Designing a minibinder against a bacterial 2Fe-2S ferredoxin-type protein

The binder covers a surface of loops, short helices and strands on a bacterial 2Fe-2S ferredoxin-type domain-containing protein, where exposed hydrophobic side chains lie among charged ones. Every structure and outcome here is computed, and none comes from a binding measurement.

The target's sequence is: MSTTSTISVIVNGQKFDRTVEARLTLADFLREELDLTGTHLGCEHGVCGACTILFDGQAIRSCLMLAVQANGAEITTVEGLSSDGQLNSLQSAFRENHALQCGFCTPGMLITATAFLKDNPHPTEEQAREAISGNLCRCTGYVSIVNAVIQAGRSG

The 85-residue starting binder is: GYYFESEESLEYKVEGREFIQRQYKKYRRKKKVNSELAALVFARFFRRFNEIFEELRPYGDSRLTKYAYKNFRRELEISLKRLPQ

Folding the sequences together gives this model.
């Protein structure tokens, strides 16, 4: 069953060509092959959402996919949400609303919220709460995260 | 309390399991699909599906269960379009 495959993937705007073990998860690829450790692993069963990334513009749990499935895709991780050290409006809203506690859940929350706001630019509190409900966080209050998402929608 | 399944949650469990099984049957017959790797992908989604109801138990809200199930289906459909060859 051991096989390898060569993939070409765009991650945070940069193209990577890599030969990978066919069984390698996408989360392990991002962290181990590309050294993008901002994607966090919690449960590795798709439960907690800490591994959430943008995959062709849609939020997905990278631990549920194989790296070879990313061939030809465009991926954004938390590292790709900012440029030149500047926080985007959502990241700023997280900081202003104290939605940054231990930081473990933050990367997945930011990605989930980014995807949600693209399709729901002016969310209600209920919509924002539902959108982030799939990402588990024990450190940060969901109220703070919801407020940050609503604020970011108003800003822009 | 939270350990008892609601009628709506049970419906998603039955419907979702049938959906995943139909997708597996459909995709294992695809000419360009690597069946061993596809089985690994489906195993991960089967595990995720079974755990959805245990993780949502602290919230107890059938609306949250519905939302989680819809996201699960969307993520599975994205993955199915990219099954390994």
């Amino acid at each position: 069953m051991s096989t390898t495959s060569t993939i070409s993937v765009i991650v945070n705007g940069q193209k990577f060509d890599r030969t990978v073990e066919a069984r390698l998860t996408l989360a392990d690829f991002l962290r181990e092959e590309l050294d993008l450790t901002g994607t966090h692993l919690g449960c590795e069963h798709g439960v907690c959402g800490a591994c959430t990334i943008l995959f062709d513009g849609q939020a997905i749990r990278s631990c549920l996919m194989l790296a070879v499935q990313a061939n030809g895709a465009e991926i954004t991780t938390v590292e790709g949400l900012s440029s030149d050290g500047q926080l985007n409006s959502l990241q700023s809203a997280f900081r202003e609303n104290h939605a940054l506690q231990c930081g473990f859940c933050t990367p997945g929350m930011l990605i989930t919220a980014t995807a949600f706001l693209k399709d729901n630019p002016h969310p209600t509190e209920e919509q924002a709460r539902e959108a982030i409900s799939g990402n588990l966080c024990r450190c940060t209050g969901y109220v703070s995260i919801v407020n940050a998402v609503i604020q970011a929608g108003r800003s822009g | 309390g939270y350990y008892f399944e609601s009628e709506e949650s049970l419906e998603y469990k039955v419907e979702g399991r049938e959906f995943i099984q139909r997708q597996y049957k459909k995709y294992r017959r695809k000419k360009k699909v690597n069946s061993e790797l596809a089985a690994l992908v489906f195993a991960r989604f089967f595990r995720r599906f079974n755990e959805i109801f245990e993780e949502l138990r602290p919230y107890g809200d059938s609306r949250l269960t519905k939302y989680a199930y819809k996201n699960f289906r969307r993520e599975l459909e994205i993955s199915l379009k990219r099954l390994p060859q």

The binder's second helix lies across the target's L66, L64 and the loop from H45 to V47. Its third helix runs from the target's E130 past R61 toward Q69. Each mutant is compared with the parent, the best design so far.

What does E51M+E55P+Y59F do to the binder's second helix? Predicted binding stays about the same. M51 rests on the target's V47 as the glutamate did, P55 gives up its contact with that valine, and position 59 makes no steady contact either way. The binder's R63 also loses its salt bridge to the target's E130, apparently at little cost.

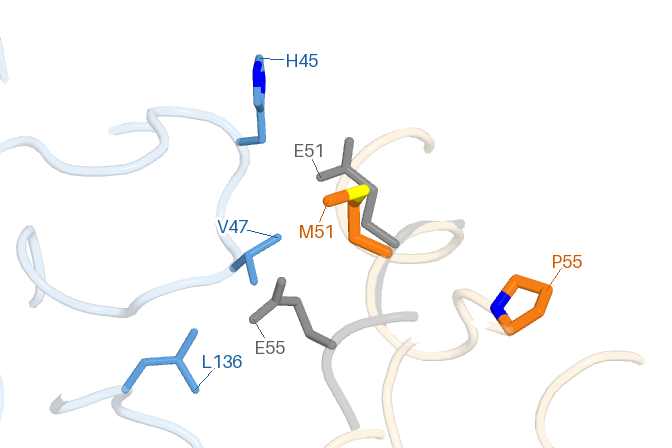
E51M and E55P near the target's H45, V47 and L136, with old side chains gray, new ones orange and target residues blue. Each close-up shows one of several predicted models, with close polar atoms joined by dashes; the text goes by what most predictions agree on, which may be fewer bonds.

Can tyrosine stand in for two arginines in R44Y+R63Y? The pair is predicted to weaken binding greatly. Y44 keeps the hydrogen bond to the backbone of the target's C63 and reaches T25, but the binder's L37 and V41 both leave the target's L66. Y63 trades salt bridges with the target's E126 and E130 for contact with S133. The bulky ring at 44 may displace the helix, though neither mutation is tested alone.

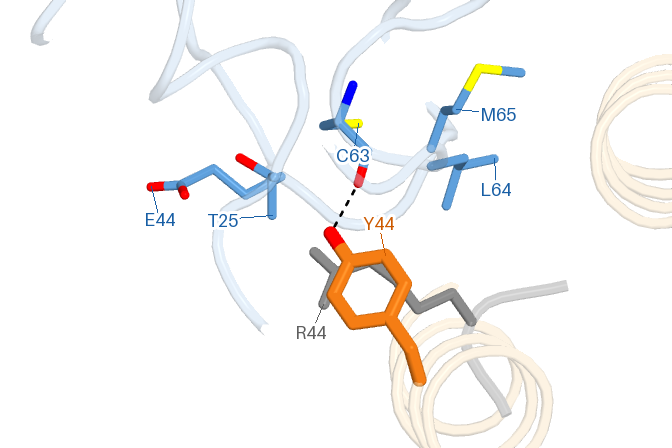
R44Y with the target's T25, E44, C63, L64 and M65.

How does R44A+R63K+R74F fare? Binding is predicted to weaken. A44 and F74 cannot supply the arginines' hydrogen bonds to the backbone of the target's C63 and A59, although F74 does meet Q58. K63 stays positive yet only grazes the target's E126. With all three arginines replaced together, the cost cannot be divided among them.

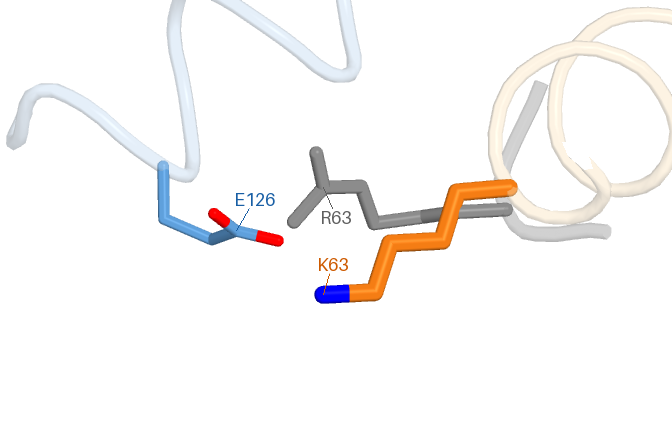
R63K near the target's E126, with the old binder laid onto the new pose.

What follows from L37K+F45Y+R63L? A large loss of binding is predicted. The binder's L37 lay against the target's A22 and L66, whereas K37 hydrogen-bonds to S5 instead, plausibly because a charged side chain suits that hydrophobic patch poorly. Y45 still meets the target's L64, while L63 has no charge to pair with the target's glutamates.

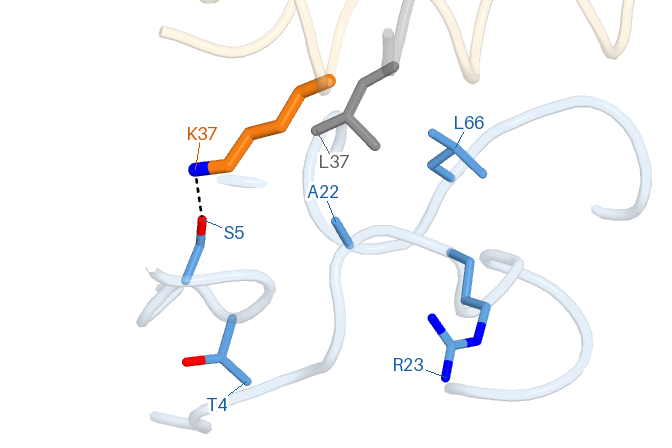
L37K with the target's T4, S5, A22, R23 and L66.

And what of L37G+R47F? This mutant is predicted to weaken binding. Glycine has no side chain to cover the target's A22 and L66, and it tends to destabilize helices. F47 lies against the target's H45 as the arginine did. As with lysine at 37, the lost hydrophobic packing is a likely cause.

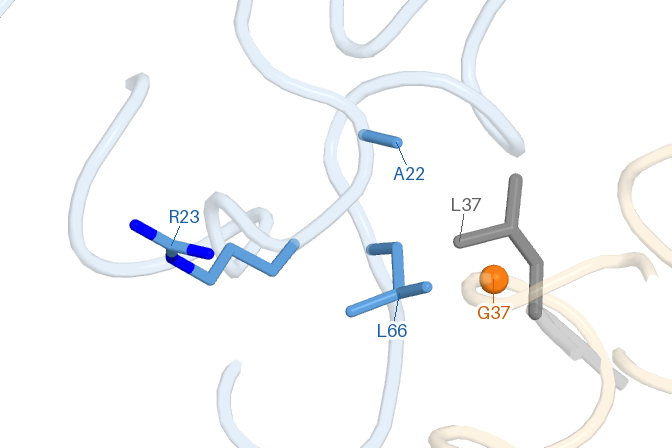
L37G beside the target's A22, R23 and L66.

Where does L10R+F45H lead? It is predicted to strengthen binding, and it becomes the parent. Position 10, in the first helix, has no steady target contact before or after, and the binder's H45 sits on the target's L64 as phenylalanine did. Elsewhere the binder's V41, R48 and L56 gain contact with the target's Q69, R61 and V47, respectively. The helix may settle more closely, but the mutated residues' own contacts do not explain the gain.

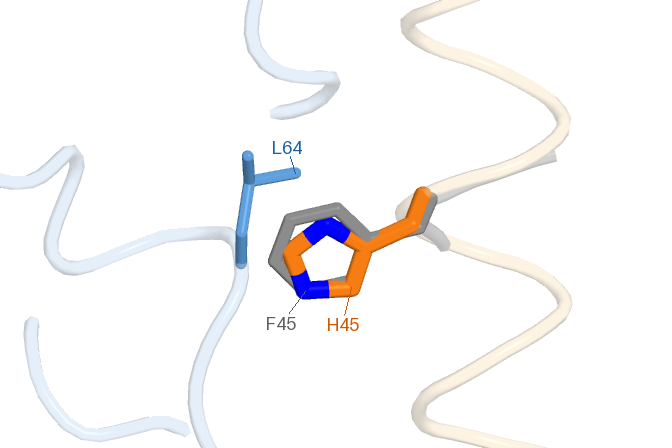
F45H against the target's L64.

How does the third helix take E75N+I78F+S79V? The prediction is much weaker binding. The binder's E75 formed a salt bridge with the target's R61 and a hydrogen bond to its backbone, and the shorter, neutral N75 makes neither. V79 lacks the hydroxyl of S79, and the hydrogen bonds to the target's Q69 disappear. F78 keeps the isoleucine's partners, so the polar losses seem the likelier cause.

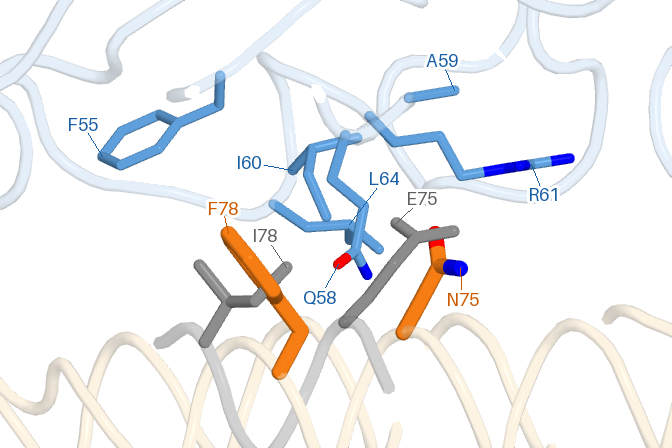
I78F and E75N with the target's F55, Q58, A59, I60, R61 and L64.

Does Y24K+R48Y make a difference? Predicted binding is essentially unchanged, so the parent stays. Position 24 has no steady contact with the target. Y48 removes a positive charge from beside the target's R61 and adds packing on V47, but loses the arginine's hydrogen bond to the backbone of G46. These effects may cancel.

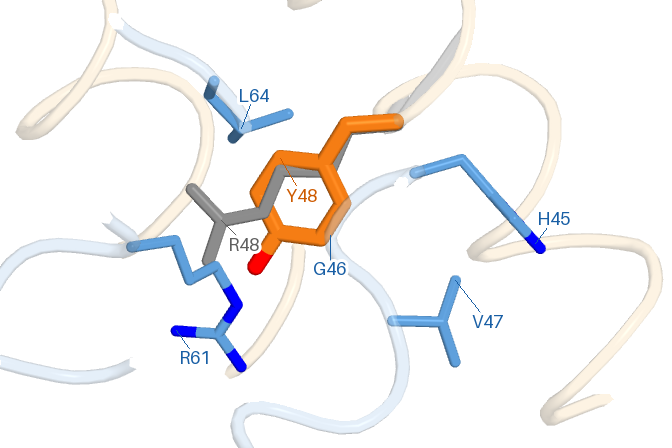
R48Y among the target's H45, G46, V47, R61 and L64.

What happens around the binder's second turn with Y59R+G60N+L64I? Little changes in predicted binding. Where tyrosine only brushed the target's S133, R59 hydrogen-bonds to that residue's backbone and to Y142. The binder's I64 also meets S133, and N60, like the glycine, makes no steady contact. New hydrogen bonds need not pay, perhaps because exposed groups already bond well with water.

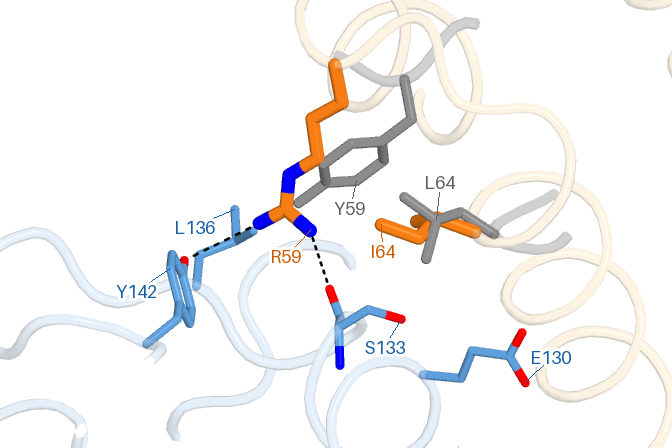
Y59R and L64I near the target's E130, S133, L136 and Y142.

What is the effect of E51A+L64I? Binding is predicted to hold about level. A51 largely withdraws from the target's H45 and V47, while the binder's E55 picks up both and hydrogen-bonds to the histidine, which may compensate. The binder's R47 loses its own hydrogen bond there. Position 64 touches the target only lightly with either side chain.

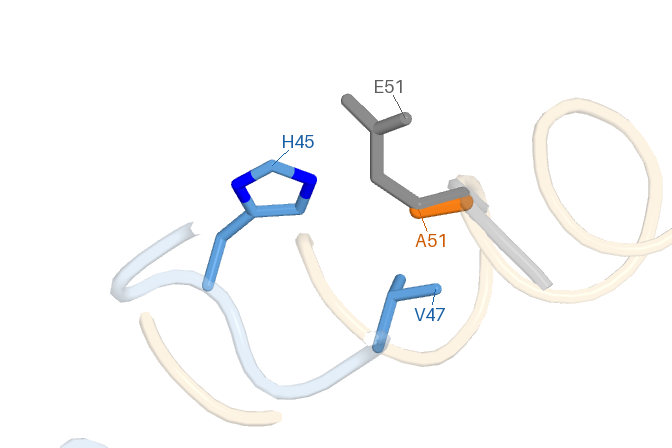
E51A beside the target's H45 and V47.

How does F42L+Y59R+I78F compare? It comes out roughly even with the parent in predicted binding. Neither L42 nor R59 holds a steady contact, so the earlier hydrogen bonds of R59 do not recur. F78 adds the target's M65 to the F55, Q58 and I60 that isoleucine already covered, without evident benefit.

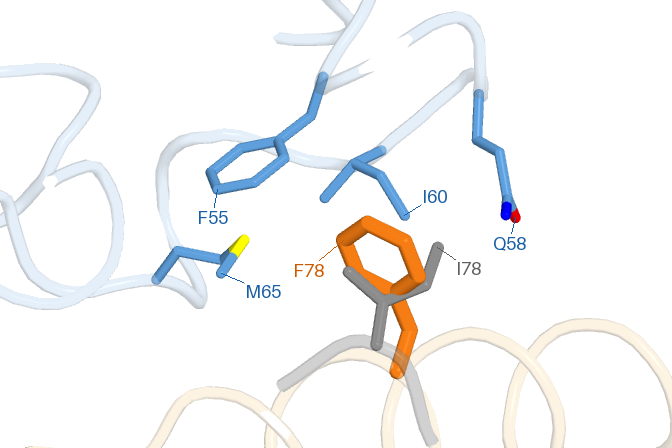
I78F with the target's F55, Q58, I60 and M65.

What comes of L40H+R47K+E75Q? These mutations are predicted to weaken binding sharply. H40 stays on the target's L66 and swaps packing on R23 for a hydrogen bond. K47 still touches the target's H45 but no longer hydrogen-bonds to it. Q75 keeps the bond to the backbone of the target's R61 yet cannot form the salt bridge. That loss, shared with E75N, suggests that the charge matters.

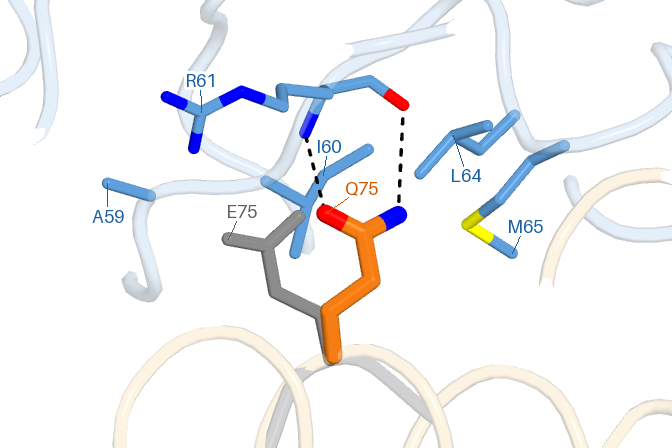
E75Q with the target's A59, I60, R61, L64 and M65.

What about Y67G+E75N? Weaker binding is predicted. G67 gives up the tyrosine's packing on the target's E130 and A131. This time N75 reaches the backbone of the target's R61 and packs against I60, R61 and L64, but the salt bridge is again missing. That is a plausible cause, though this mutant cannot separate it from the loss of the ring.

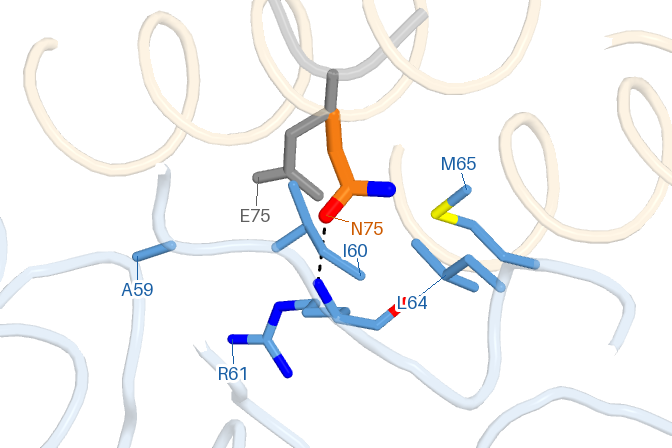
E75N with the target's A59, I60, R61, L64 and M65.

What do R48Y+Y59R achieve together? They leave predicted binding about where it was. Y48 again exchanges the hydrogen bond to the target's G46 backbone for packing on V47, and R59 only skims the target's L136. Removing the like charge beside the target's R61 does not appear to be enough.

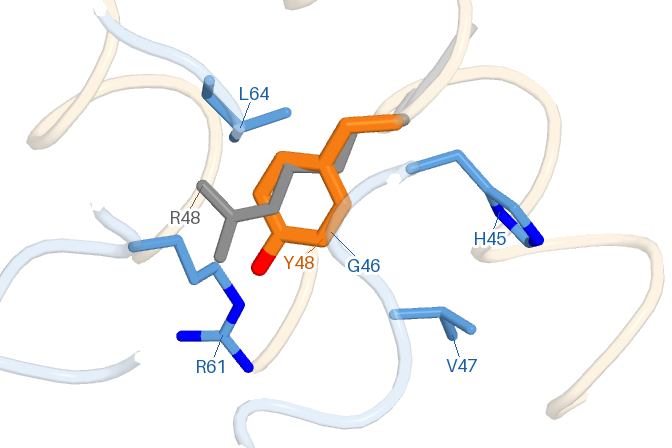
R48Y with the target's H45, G46, V47, R61 and L64.

How does R48Y+E51A+Y67G turn out? The combination is predicted to strengthen binding and becomes the new parent. Y48 now also packs on the target's H45 and hydrogen-bonds to R61. With A51 hardly touching the target, the binder's E55 hydrogen-bonds to the target's H45, and the binder's own H45 bonds to the target's L64 backbone. G67 sits lightly by the target's S133 and G134.

Each of these mutations appeared earlier in a mutant that brought no gain. The smaller side chains may let the tyrosine seat better, but no single mutation can take the credit.

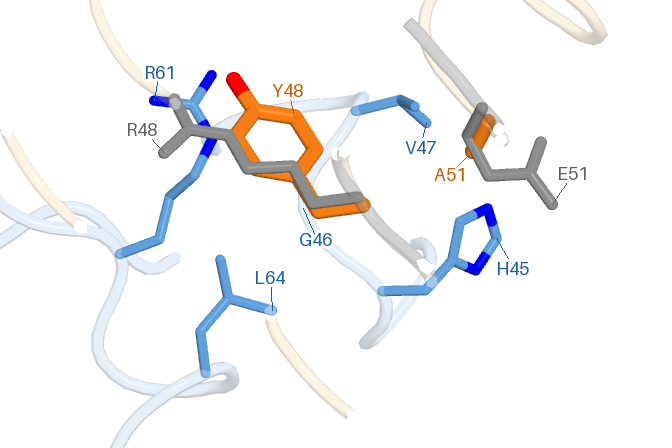
R48Y and E51A with the target's H45, G46, V47, R61 and L64.

What does I52L+I78F do to this parent? It is predicted to weaken binding. L52, like isoleucine, only grazes the target's V47. F78 again reaches the target's M65, but the binder's nearby R82 loses its salt bridge to D56 and its hydrogen bond to the Q69 backbone. The ring may disturb R82 in this setting, although it was tolerated alongside F42L+Y59R, and I52L could contribute.

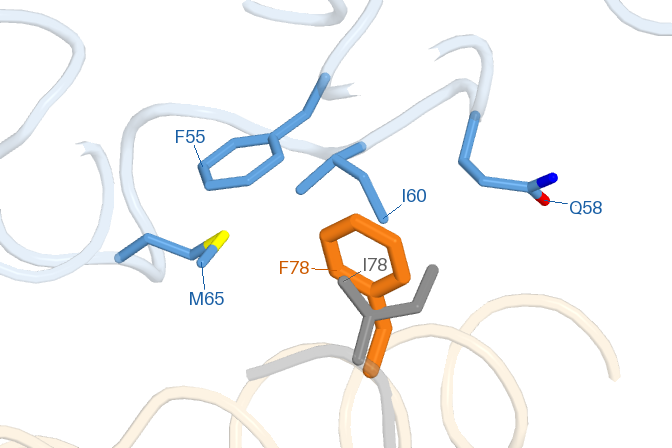
I78F against the target's F55, Q58, I60 and M65.

The best design overall carries L10R+F45H+R48Y+E51A+Y67G. It is predicted to bind more strongly than the start, with a confidently modelled interface.

Its sequence is: GYYFESEESREYKVEGREFIQRQYKKYRRKKKVNSELAALVFARHFRYFNAIFEELRPYGDSRLTKGAYKNFRRELEISLKRLPQ

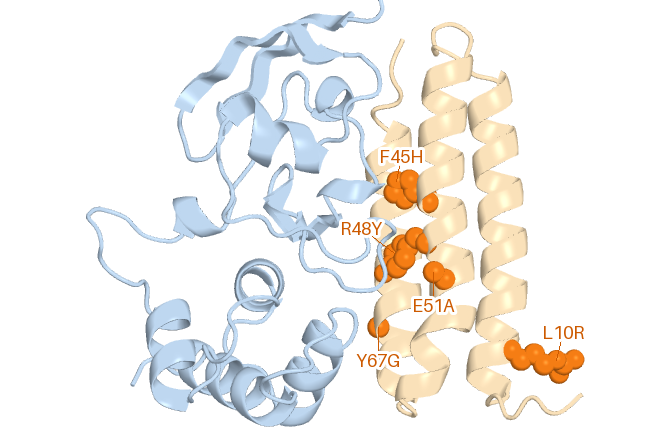
The final complex, with the target pale blue, the binder pale orange and side chains that differ from the start as orange spheres.

What, then, does this target want? Along the binder's second helix, the predictions favor hydrophobic L37, L40 and V41 over the target's L66, with R44 and H45 bonding to the backbone of the target's C63 and L64. They favor tyrosine at binder position 48, between the target's H45 to V47 loop and R61, when it is accompanied by small residues at 51 and 67.

Along the third helix, they favor a negative charge at 75 facing the target's R61, isoleucine at 78 on F55 and I60, and a small hydrogen-bonding residue at 79 for Q69. The binder's R74 bonds to the target's A59 backbone, and R82 pairs with the target's D56.

The predictions argue against lysine or glycine at binder position 37, a neutral amide at 75, and replacing R44 or R63, although the best design no longer uses the salt bridges of R63. Phenylalanine at 78 and arginine at 59 show no predicted benefit. Since every mutant combines several mutations, these preferences remain inferences about individual positions.